The target is a RING-type E3 ubiquitin transferase from Erythranthe guttata, shown here as a sequence that may be one domain of the protein. Enzymes of this family help pass ubiquitin from a partner enzyme onto other proteins.

Target sequence: MVPTADSSIAELKEVGPADSRRSMLLADRCSVCLEDNFSGSGEEVLLLSMPCSHIFHGDCIKTWLRTSHYCPLCRFEMPTSSI

The binder is a 94-residue minibinder built largely from helices. At the outset its placement against the target is unsettled: the modelled complex gives no pose firm enough to read contacts from.

Starting design: MSAKEILREIKKEFMKIFIKLVDKISRETYQELMRDFLAAVDEMRRGKRGSRAERIIESLELFIERIEERDLAPIVEEDLRKLRRLIRKLRKAQ

Every structure and every outcome below is computed; none has been measured in a laboratory. Each step tests one or more swaps on the current lead, and a step's swaps are carried forward only when the text says so.

What happens when two neighbours on the binder's helix 2 are trimmed, F37L+L38A, so that an aromatic ring becomes a smaller branched chain and a leucine becomes a bare methyl?

Prediction: the pair is neutral, and the starting design stays the current lead. The variant does settle into a readable pose, where the binder's L37 packs against the target's L34 and A38 only grazes the target's R29. With no readable contacts for the starting design, there is nothing firm to compare these with.

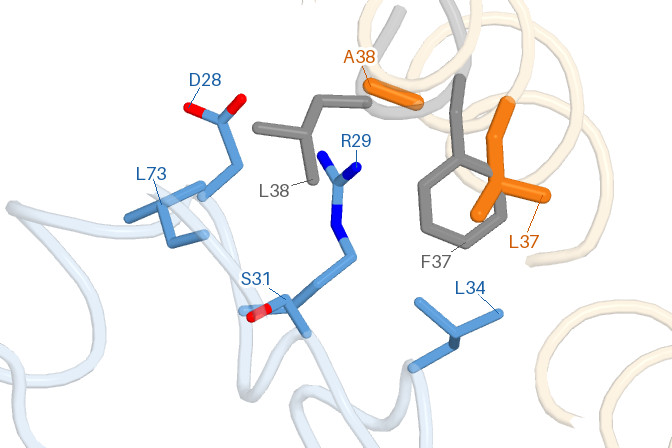
Close-up of F37L+L38A on the binder, with the target's D28, R29, S31, L34 and L73 in blue, the old side chains in gray and the new ones in orange. These views use one predicted model apiece and draw its polar contacts as dashes; the text goes by what most predictions agree on, which may be fewer bonds.

Further along helix 2, V41E+D42Y puts a negative charge where the binder had a small nonpolar chain, and a bulky ring where it had a negative charge. Does this step help?

Prediction: it is less likely to bind, by the model, so neither swap is kept. Neither version has a settled pose, so contacts can't explain the drop. One possible reason is that a charge at 41 is costly if that position faces a nonpolar surface.

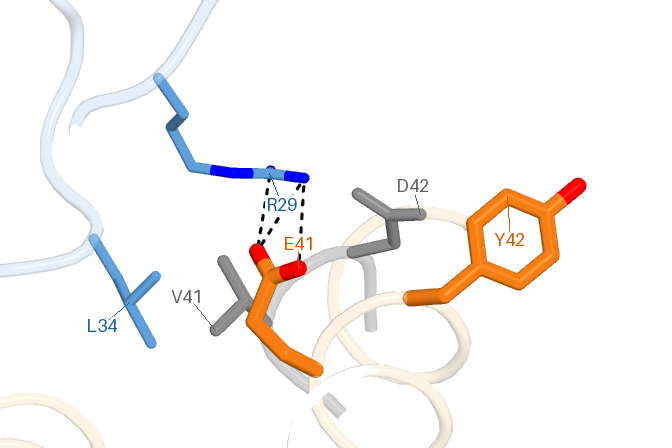
Close-up of V41E+D42Y on the binder, with the target's R29 and L34.

Y30F+F37Y removes a hydroxyl from one helix 2 ring and adds one to another. Is moving a single polar group enough to matter?

Prediction: the step is deleterious, and the current lead is unchanged. Both rings keep roughly their size, so the likelier cause is the change in polarity, but the unsettled poses don't show which position is responsible.

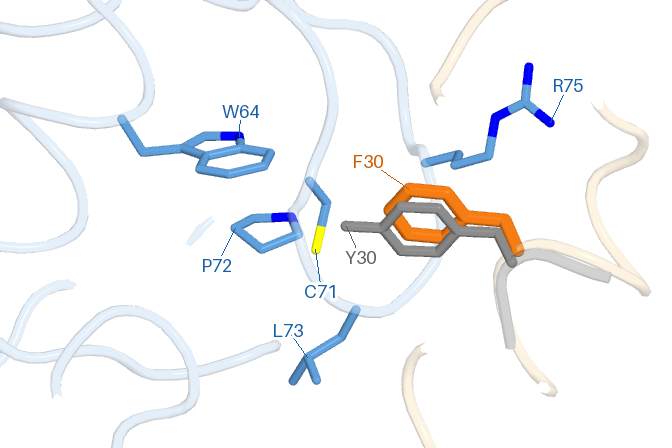
Close-up of Y30F on the binder, with the target's W64, C71, P72, L73 and R75.

Four swaps come together in I19E+Y30E+F37L+R45G. Two bring in acids, one on helix 1 and one on helix 2; the others shorten a ring and strip a positive side chain down to glycine, both on helix 2. What should we expect?

Prediction: predicted affinity falls, and the lead stands. There are again no dependable contacts to read. Replacing a nonpolar isoleucine and a tyrosine with charged glutamates may be part of the cost, though four swaps at once leave the blame unassigned.

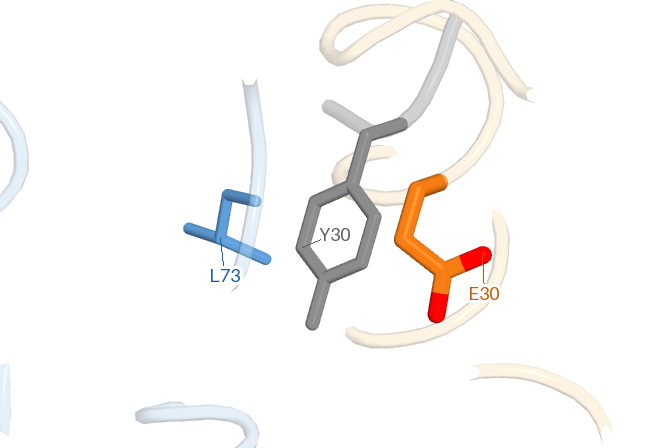
Close-up of Y30E, with the old binder laid onto the new pose and the target's L73 drawn.

V22I+L38Y+R45E+K48E enlarges a helix 1 valine slightly, turns a helix 2 leucine into a tyrosine, and reverses two positive charges, one on helix 2 and one in the loop after it. Does the combination pay off?

Prediction: no, it is predicted to be harmful, and all four swaps are dropped. Without a settled pose, the contacts can't say whether the bulk or the reversed charges did the damage.

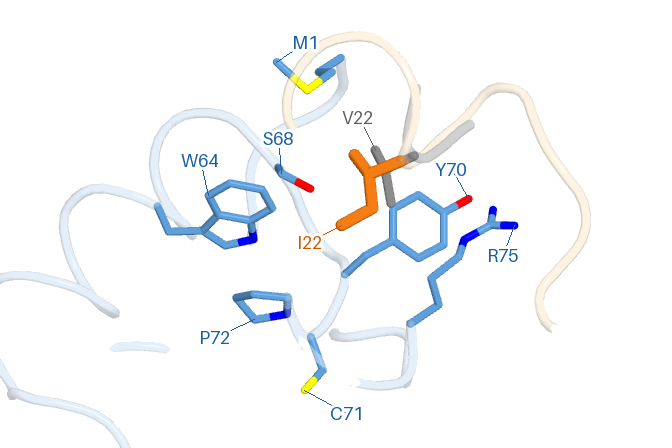
Close-up of V22I on the binder, with the target's M1, W64, S68, Y70, C71, P72 and R75.

Now consider V22E+D23V+S26D+R45L. At the end of helix 1, a nonpolar and an acidic residue in effect trade characters; the loop beyond gains an acid; and helix 2 loses a positive charge. Better or worse?

Prediction: a plain predicted loss, with nothing carried forward. The contacts are unreadable before and after. A charge at 22 would be unfavorable if that position is buried, but this step alone can't show that it is.

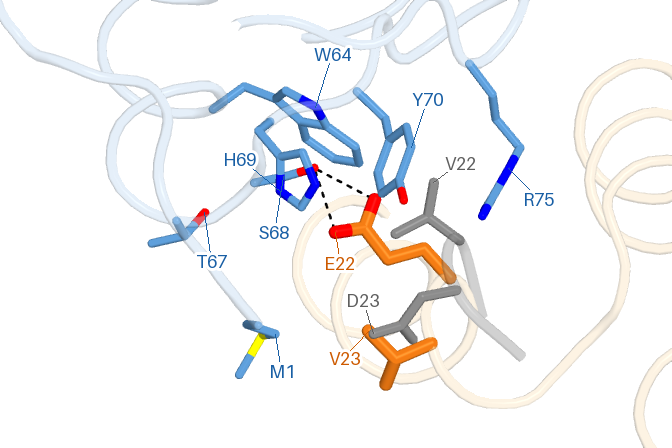
Close-up of V22E+D23V on the binder, with the target's M1, W64, T67, S68, H69, Y70 and R75.

F18M+R45D swaps a helix 1 ring for a flexible, nonpolar methionine and turns a helix 2 arginine into an aspartate. What does this pair do?

Prediction: it is beneficial, and both swaps enter the current lead. Now the binder's D45 forms a salt bridge with the target's R29, while M18 lightly touches the target's W64. Opposite charges at 45 plausibly help, since the original arginine would share R29's sign. That can't be the whole story, because the acidic R45E fared worse in different company.

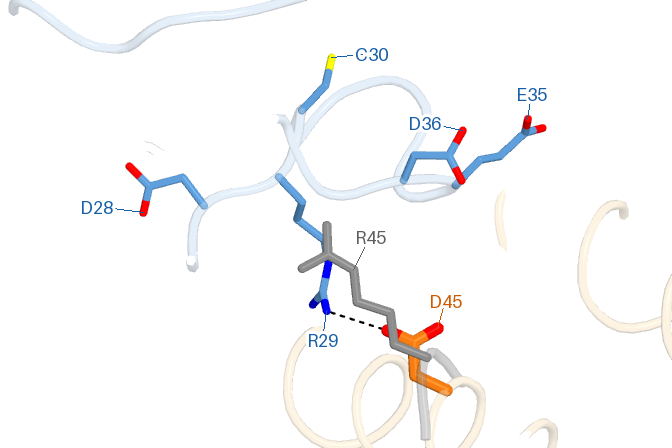
Close-up of R45D on the binder, with the target's D28, R29, C30, E35 and D36.

Working from that lead, K20Y+F37T replaces a helix 1 lysine with a tyrosine and a helix 2 ring with a small, polar threonine. Is that a fair trade?

Prediction: it is far more likely to bind, by the model, and both swaps are carried forward. Oddly, the swapped positions hardly change their contacts: residue 20 lightly touches the target's M1 both times, and residue 37 packs on the target's L34 both times. The differences lie elsewhere. The binder's K11 gives up its contacts with the target's L34 for a salt bridge with E35, and M15 moves from L34 to T63. The new charge pairing may contribute, but why these swaps would prompt it is not clear.

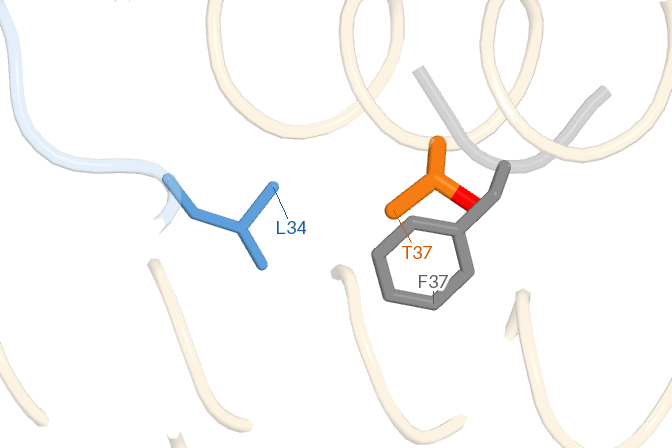
Close-up of F37T on the binder, with the target's L34.

I25V+M34L makes two modest changes between nonpolar side chains, one in the loop after helix 1 and one on helix 2. Do they register?

Prediction: they are harmless but no help, so the lead stays as it was. The backbone hydrogen bond from binder residue 25 to the target's R75 survives, as one might expect when only a side chain changes. The binder's new L34 keeps its packing on the target's S31 and adds L73, while I19 loses S68 and V41 loses the target's L34. These gains and losses may roughly cancel.

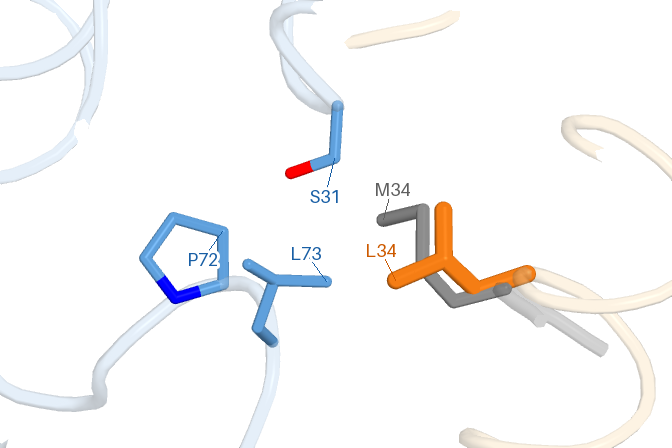
Close-up of M34L on the binder, with the target's S31, P72 and L73.

M15V+D42A shortens a nonpolar side chain on helix 1 and removes an acid from helix 2. Can the interface spare them?

Prediction: the step is deleterious, and the lead keeps M15 and D42. The shorter V15 still packs on the target's V32 and W64 but loses T63. At 42, the aspartate had a salt bridge with the target's R29, despite sitting near the like-charged D28; alanine only brushes R29. Lost reach and lost charge pairing both fit the fall, and the step can't separate them.

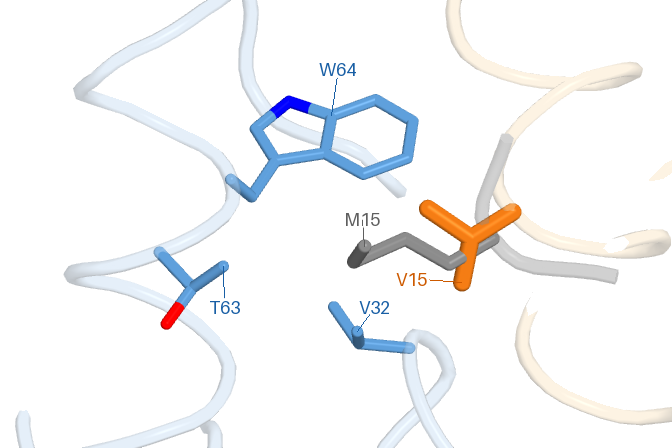
Close-up of M15V on the binder, with the target's V32, T63 and W64.

M15S+R27K puts a small polar side chain on helix 1 and exchanges one positive residue for another on helix 2. How does it compare?

Prediction: it comes out neutral, and the lead doesn't change. The binder's M15 had packed on the target's V32, T63 and W64; S15 instead makes a side-chain hydrogen bond to the backbone of V32. K27 keeps the packing on the target's R75 but loses R27's hydrogen bond to the backbone of C74. The new polar contact may offset some of what is lost.

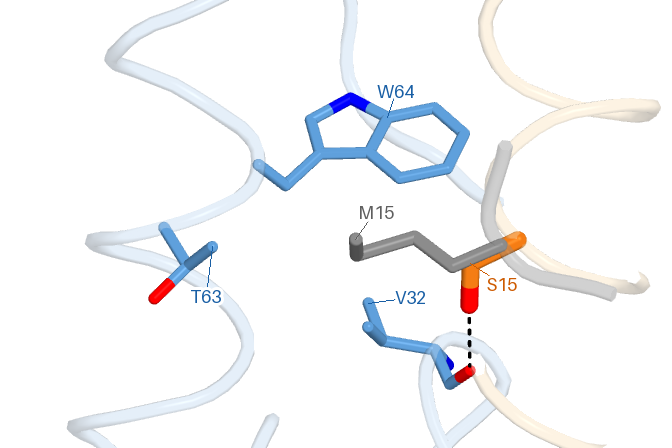
Close-up of M15S on the binder, with the target's V32, T63 and W64.

L7K+R27Q+Y30T+R52Y reaches across all three contacting helices, adding one positive charge, removing two, and cutting a tyrosine down to threonine. Will the binding mode hold?

Prediction: predicted affinity falls steeply, the variant has no settled pose, and the lead is kept. At stake were R27's contacts with the target's C74 and R75, Y30's packing on P72 and R75 with its hydrogen bond to the backbone of P72, and R52's salt bridge with E35. A neutral tyrosine at 52 can't replace that charge pairing, which may be part of the loss.

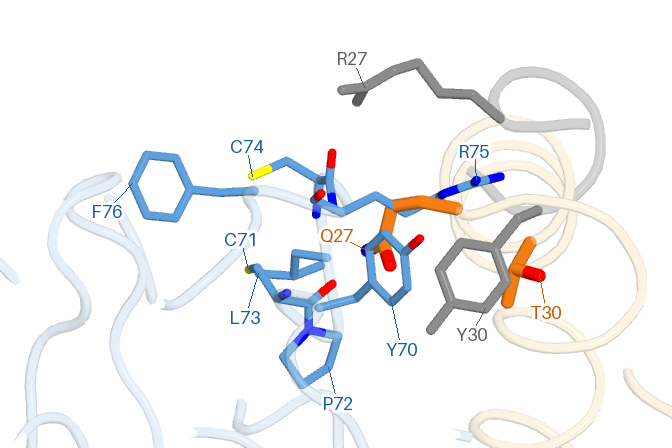
Close-up of R27Q+Y30T, with the variant laid onto the earlier design's pose and the target's Y70, C71, P72, L73, C74, R75 and F76 drawn.

I19T+V22A+I56F+L60M trims two nonpolar residues on helix 1 and reshapes two on helix 3. What is the net effect?

Prediction: a large predicted loss, so the lead stands. T19 no longer reaches the target's W64 and T67, and A22 also loses W64, though its backbone hydrogen bond to R75 remains. On helix 3, F56 gains packing on the target's L34 while M60 nearly loses it. Smaller side chains at 19 and 22 probably leave W64 less well covered, and a few new contacts elsewhere don't make up for it.

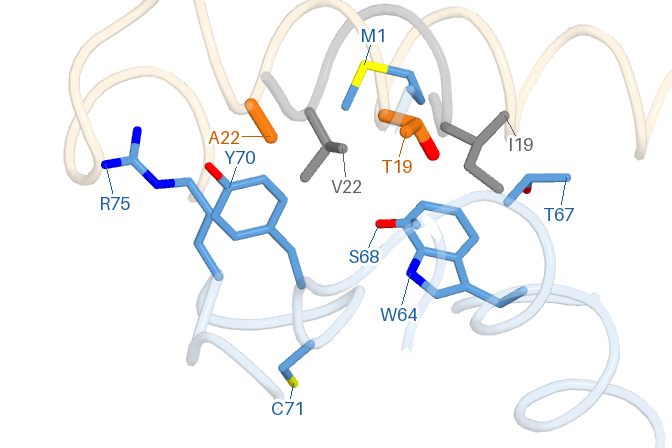
Close-up of I19T+V22A on the binder, with the target's M1, W64, T67, S68, Y70, C71 and R75.

R27W+L38R exchanges characters on helix 2: a positive residue becomes a large ring, and a nonpolar one becomes positive. Does the surface accept that?

Prediction: the pair is strongly deleterious, no confident placement remains, and neither swap is kept. In the lead, L38 packs on the target's R29 and S31. An arginine there would bring a second positive charge close to R29, a plausible source of repulsion, though R27W may share the blame.

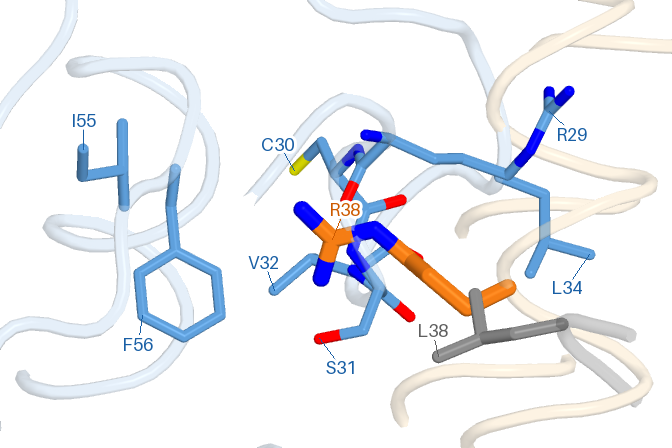
Close-up of L38R, with the variant laid onto the earlier design's pose and the target's R29, C30, S31, V32, L34, I55 and F56 drawn.

F14L+M15F+Y30I+R52E shifts a ring by one position on helix 1, takes the ring from 30 on helix 2, and reverses a charge on helix 3. Where does that leave the design?

Prediction: far less likely to bind, by the model, and without a settled pose; the lead is unchanged. F14 had packed on the target's L34, and R52 had paired with E35. Glutamate at 52 would set like charges against each other, a likely contributor among four simultaneous swaps.

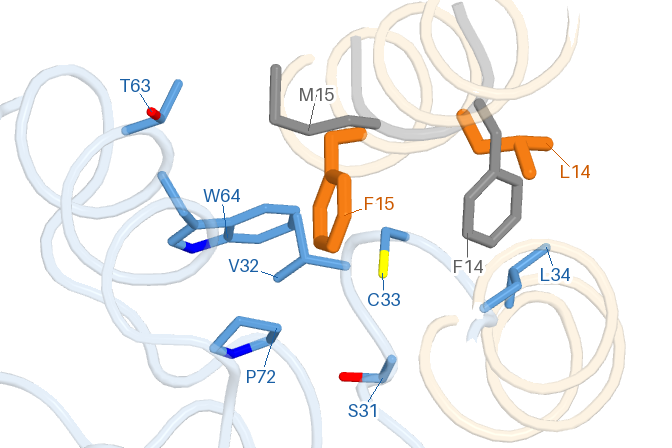
Close-up of F14L+M15F, with the variant laid onto the earlier design's pose and the target's S31, V32, C33, L34, T63, W64 and P72 drawn.

I19L+R27K+L38F+D42R makes two conservative swaps, puts a ring at 38 on helix 2, and reverses the charge at 42. Does the mixture help?

Prediction: yes, it is beneficial, and all four swaps join the current lead. F38 gives up the target's R29 but now packs on L34 and L73 as well as S31. L19 keeps M1, W64 and T67, losing only S68. There are costs: K27 loses the hydrogen bond to the backbone of C74, and R42 gives up the salt bridge with R29, barely touching D28 instead. The larger nonpolar surface at 38 may outweigh them, but no step tests it alone.

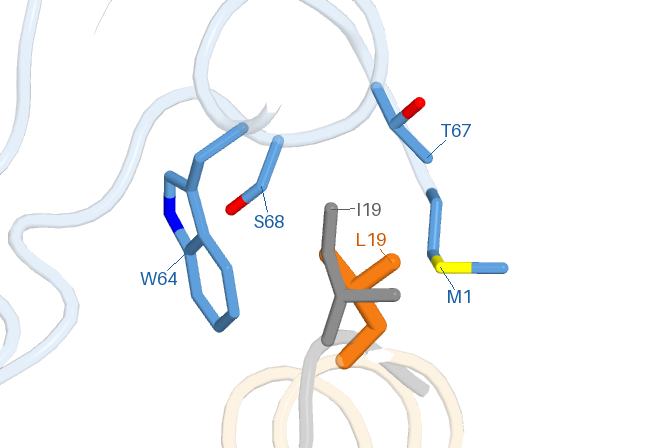
Close-up of I19L on the binder, with the target's M1, W64, T67 and S68.

L7F+K11S+F14L+M34R changes three helix 1 positions, removing a positive charge and a ring, and places a new positive charge on helix 2. Is there more to gain?

Prediction: the step is very harmful, and the lead holds. S11 loses the salt bridge with the target's E35, and L14 loses V32 and only grazes L34. R34 does gain hydrogen bonds to the backbone of the target's S31 and P72, but gives up packing on L73. Losing the charge pair at 11 is one likely cost; the new hydrogen bonds evidently don't rescue the whole.

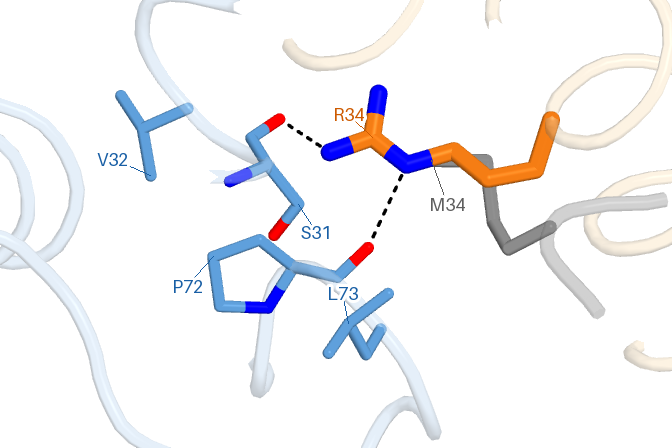
Close-up of M34R on the binder, with the target's S31, V32, P72 and L73.

V22Q+R52N puts polar, uncharged amides in place of a nonpolar residue on helix 1 and a positive one on helix 3. Can extra hydrogen bonding compensate?

Prediction: it can't; predicted affinity falls sharply, and the swaps are dropped. Q22 gains hydrogen bonds to the target's S68 and to the backbone of C71, yet loses its packing on R75. N52 has no lasting contact, so the salt bridge with E35 is gone, and the whole pose shifts. A neutral side chain can't replace the charge at 52, which probably matters here, though V22Q may contribute too.

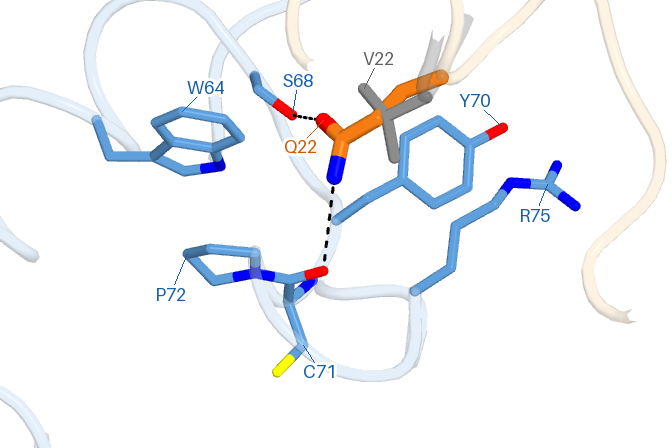
Close-up of V22Q on the binder, with the target's W64, S68, Y70, C71, P72 and R75.

The best design overall is therefore the lead that carries F18M+R45D, K20Y+F37T and I19L+R27K+L38F+D42R. It is predicted to bind far better than the starting design, and its modelled pose is confident.

Final design: MSAKEILREIKKEFMKIMLYLVDKISKETYQELMRDTFAAVREMDRGKRGSRAERIIESLELFIERIEERDLAPIVEEDLRKLRRLIRKLRKAQ

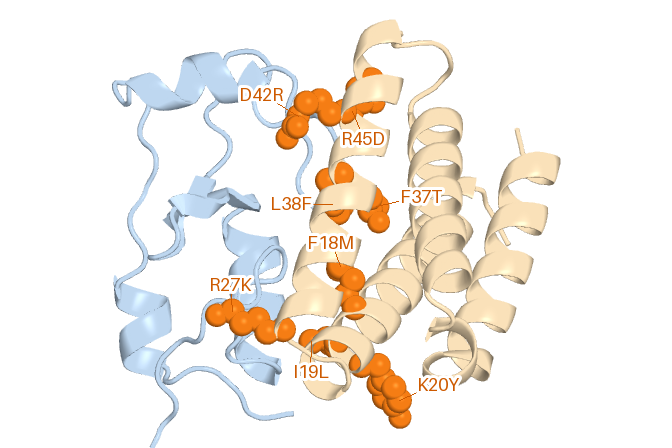
The whole final complex, with the target in pale blue, the binder in pale orange, and the side chains that differ from the start shown as orange spheres.

What does this target want from a binder? The predictions favor a nonpolar helix 1 face against the target's M1, V32, L34, T63 and W64. F14, M15, M18, L19 and V22 supply it. At 19, leucine and isoleucine both serve, while threonine and glutamate appear only in losing steps. Every replacement tried at 22 also sits in a losing step. Position 15 is more forgiving: serine came out neutral, although valine and phenylalanine were in steps that lost.

On helix 2, the predictions favor keeping Y30, whose ring packs on P72 and R75 and whose side chain bonds to the backbone of P72; phenylalanine, glutamate, threonine and isoleucine all came with losses. A nonpolar residue suits 38, with phenylalanine in the best design and arginine best avoided near the target's R29. Position 37 tolerates a small threonine.

Charge should complement the target. Positive K11 and R52 face E35, R55 faces D36, and D45 faces R29. Neutral or negative replacements at 52 always accompanied large losses. The case for an acid at 45 is weaker, since glutamate there was part of a losing step. Most swaps were tested in company, so these are leanings drawn from predictions, not proof about any single residue.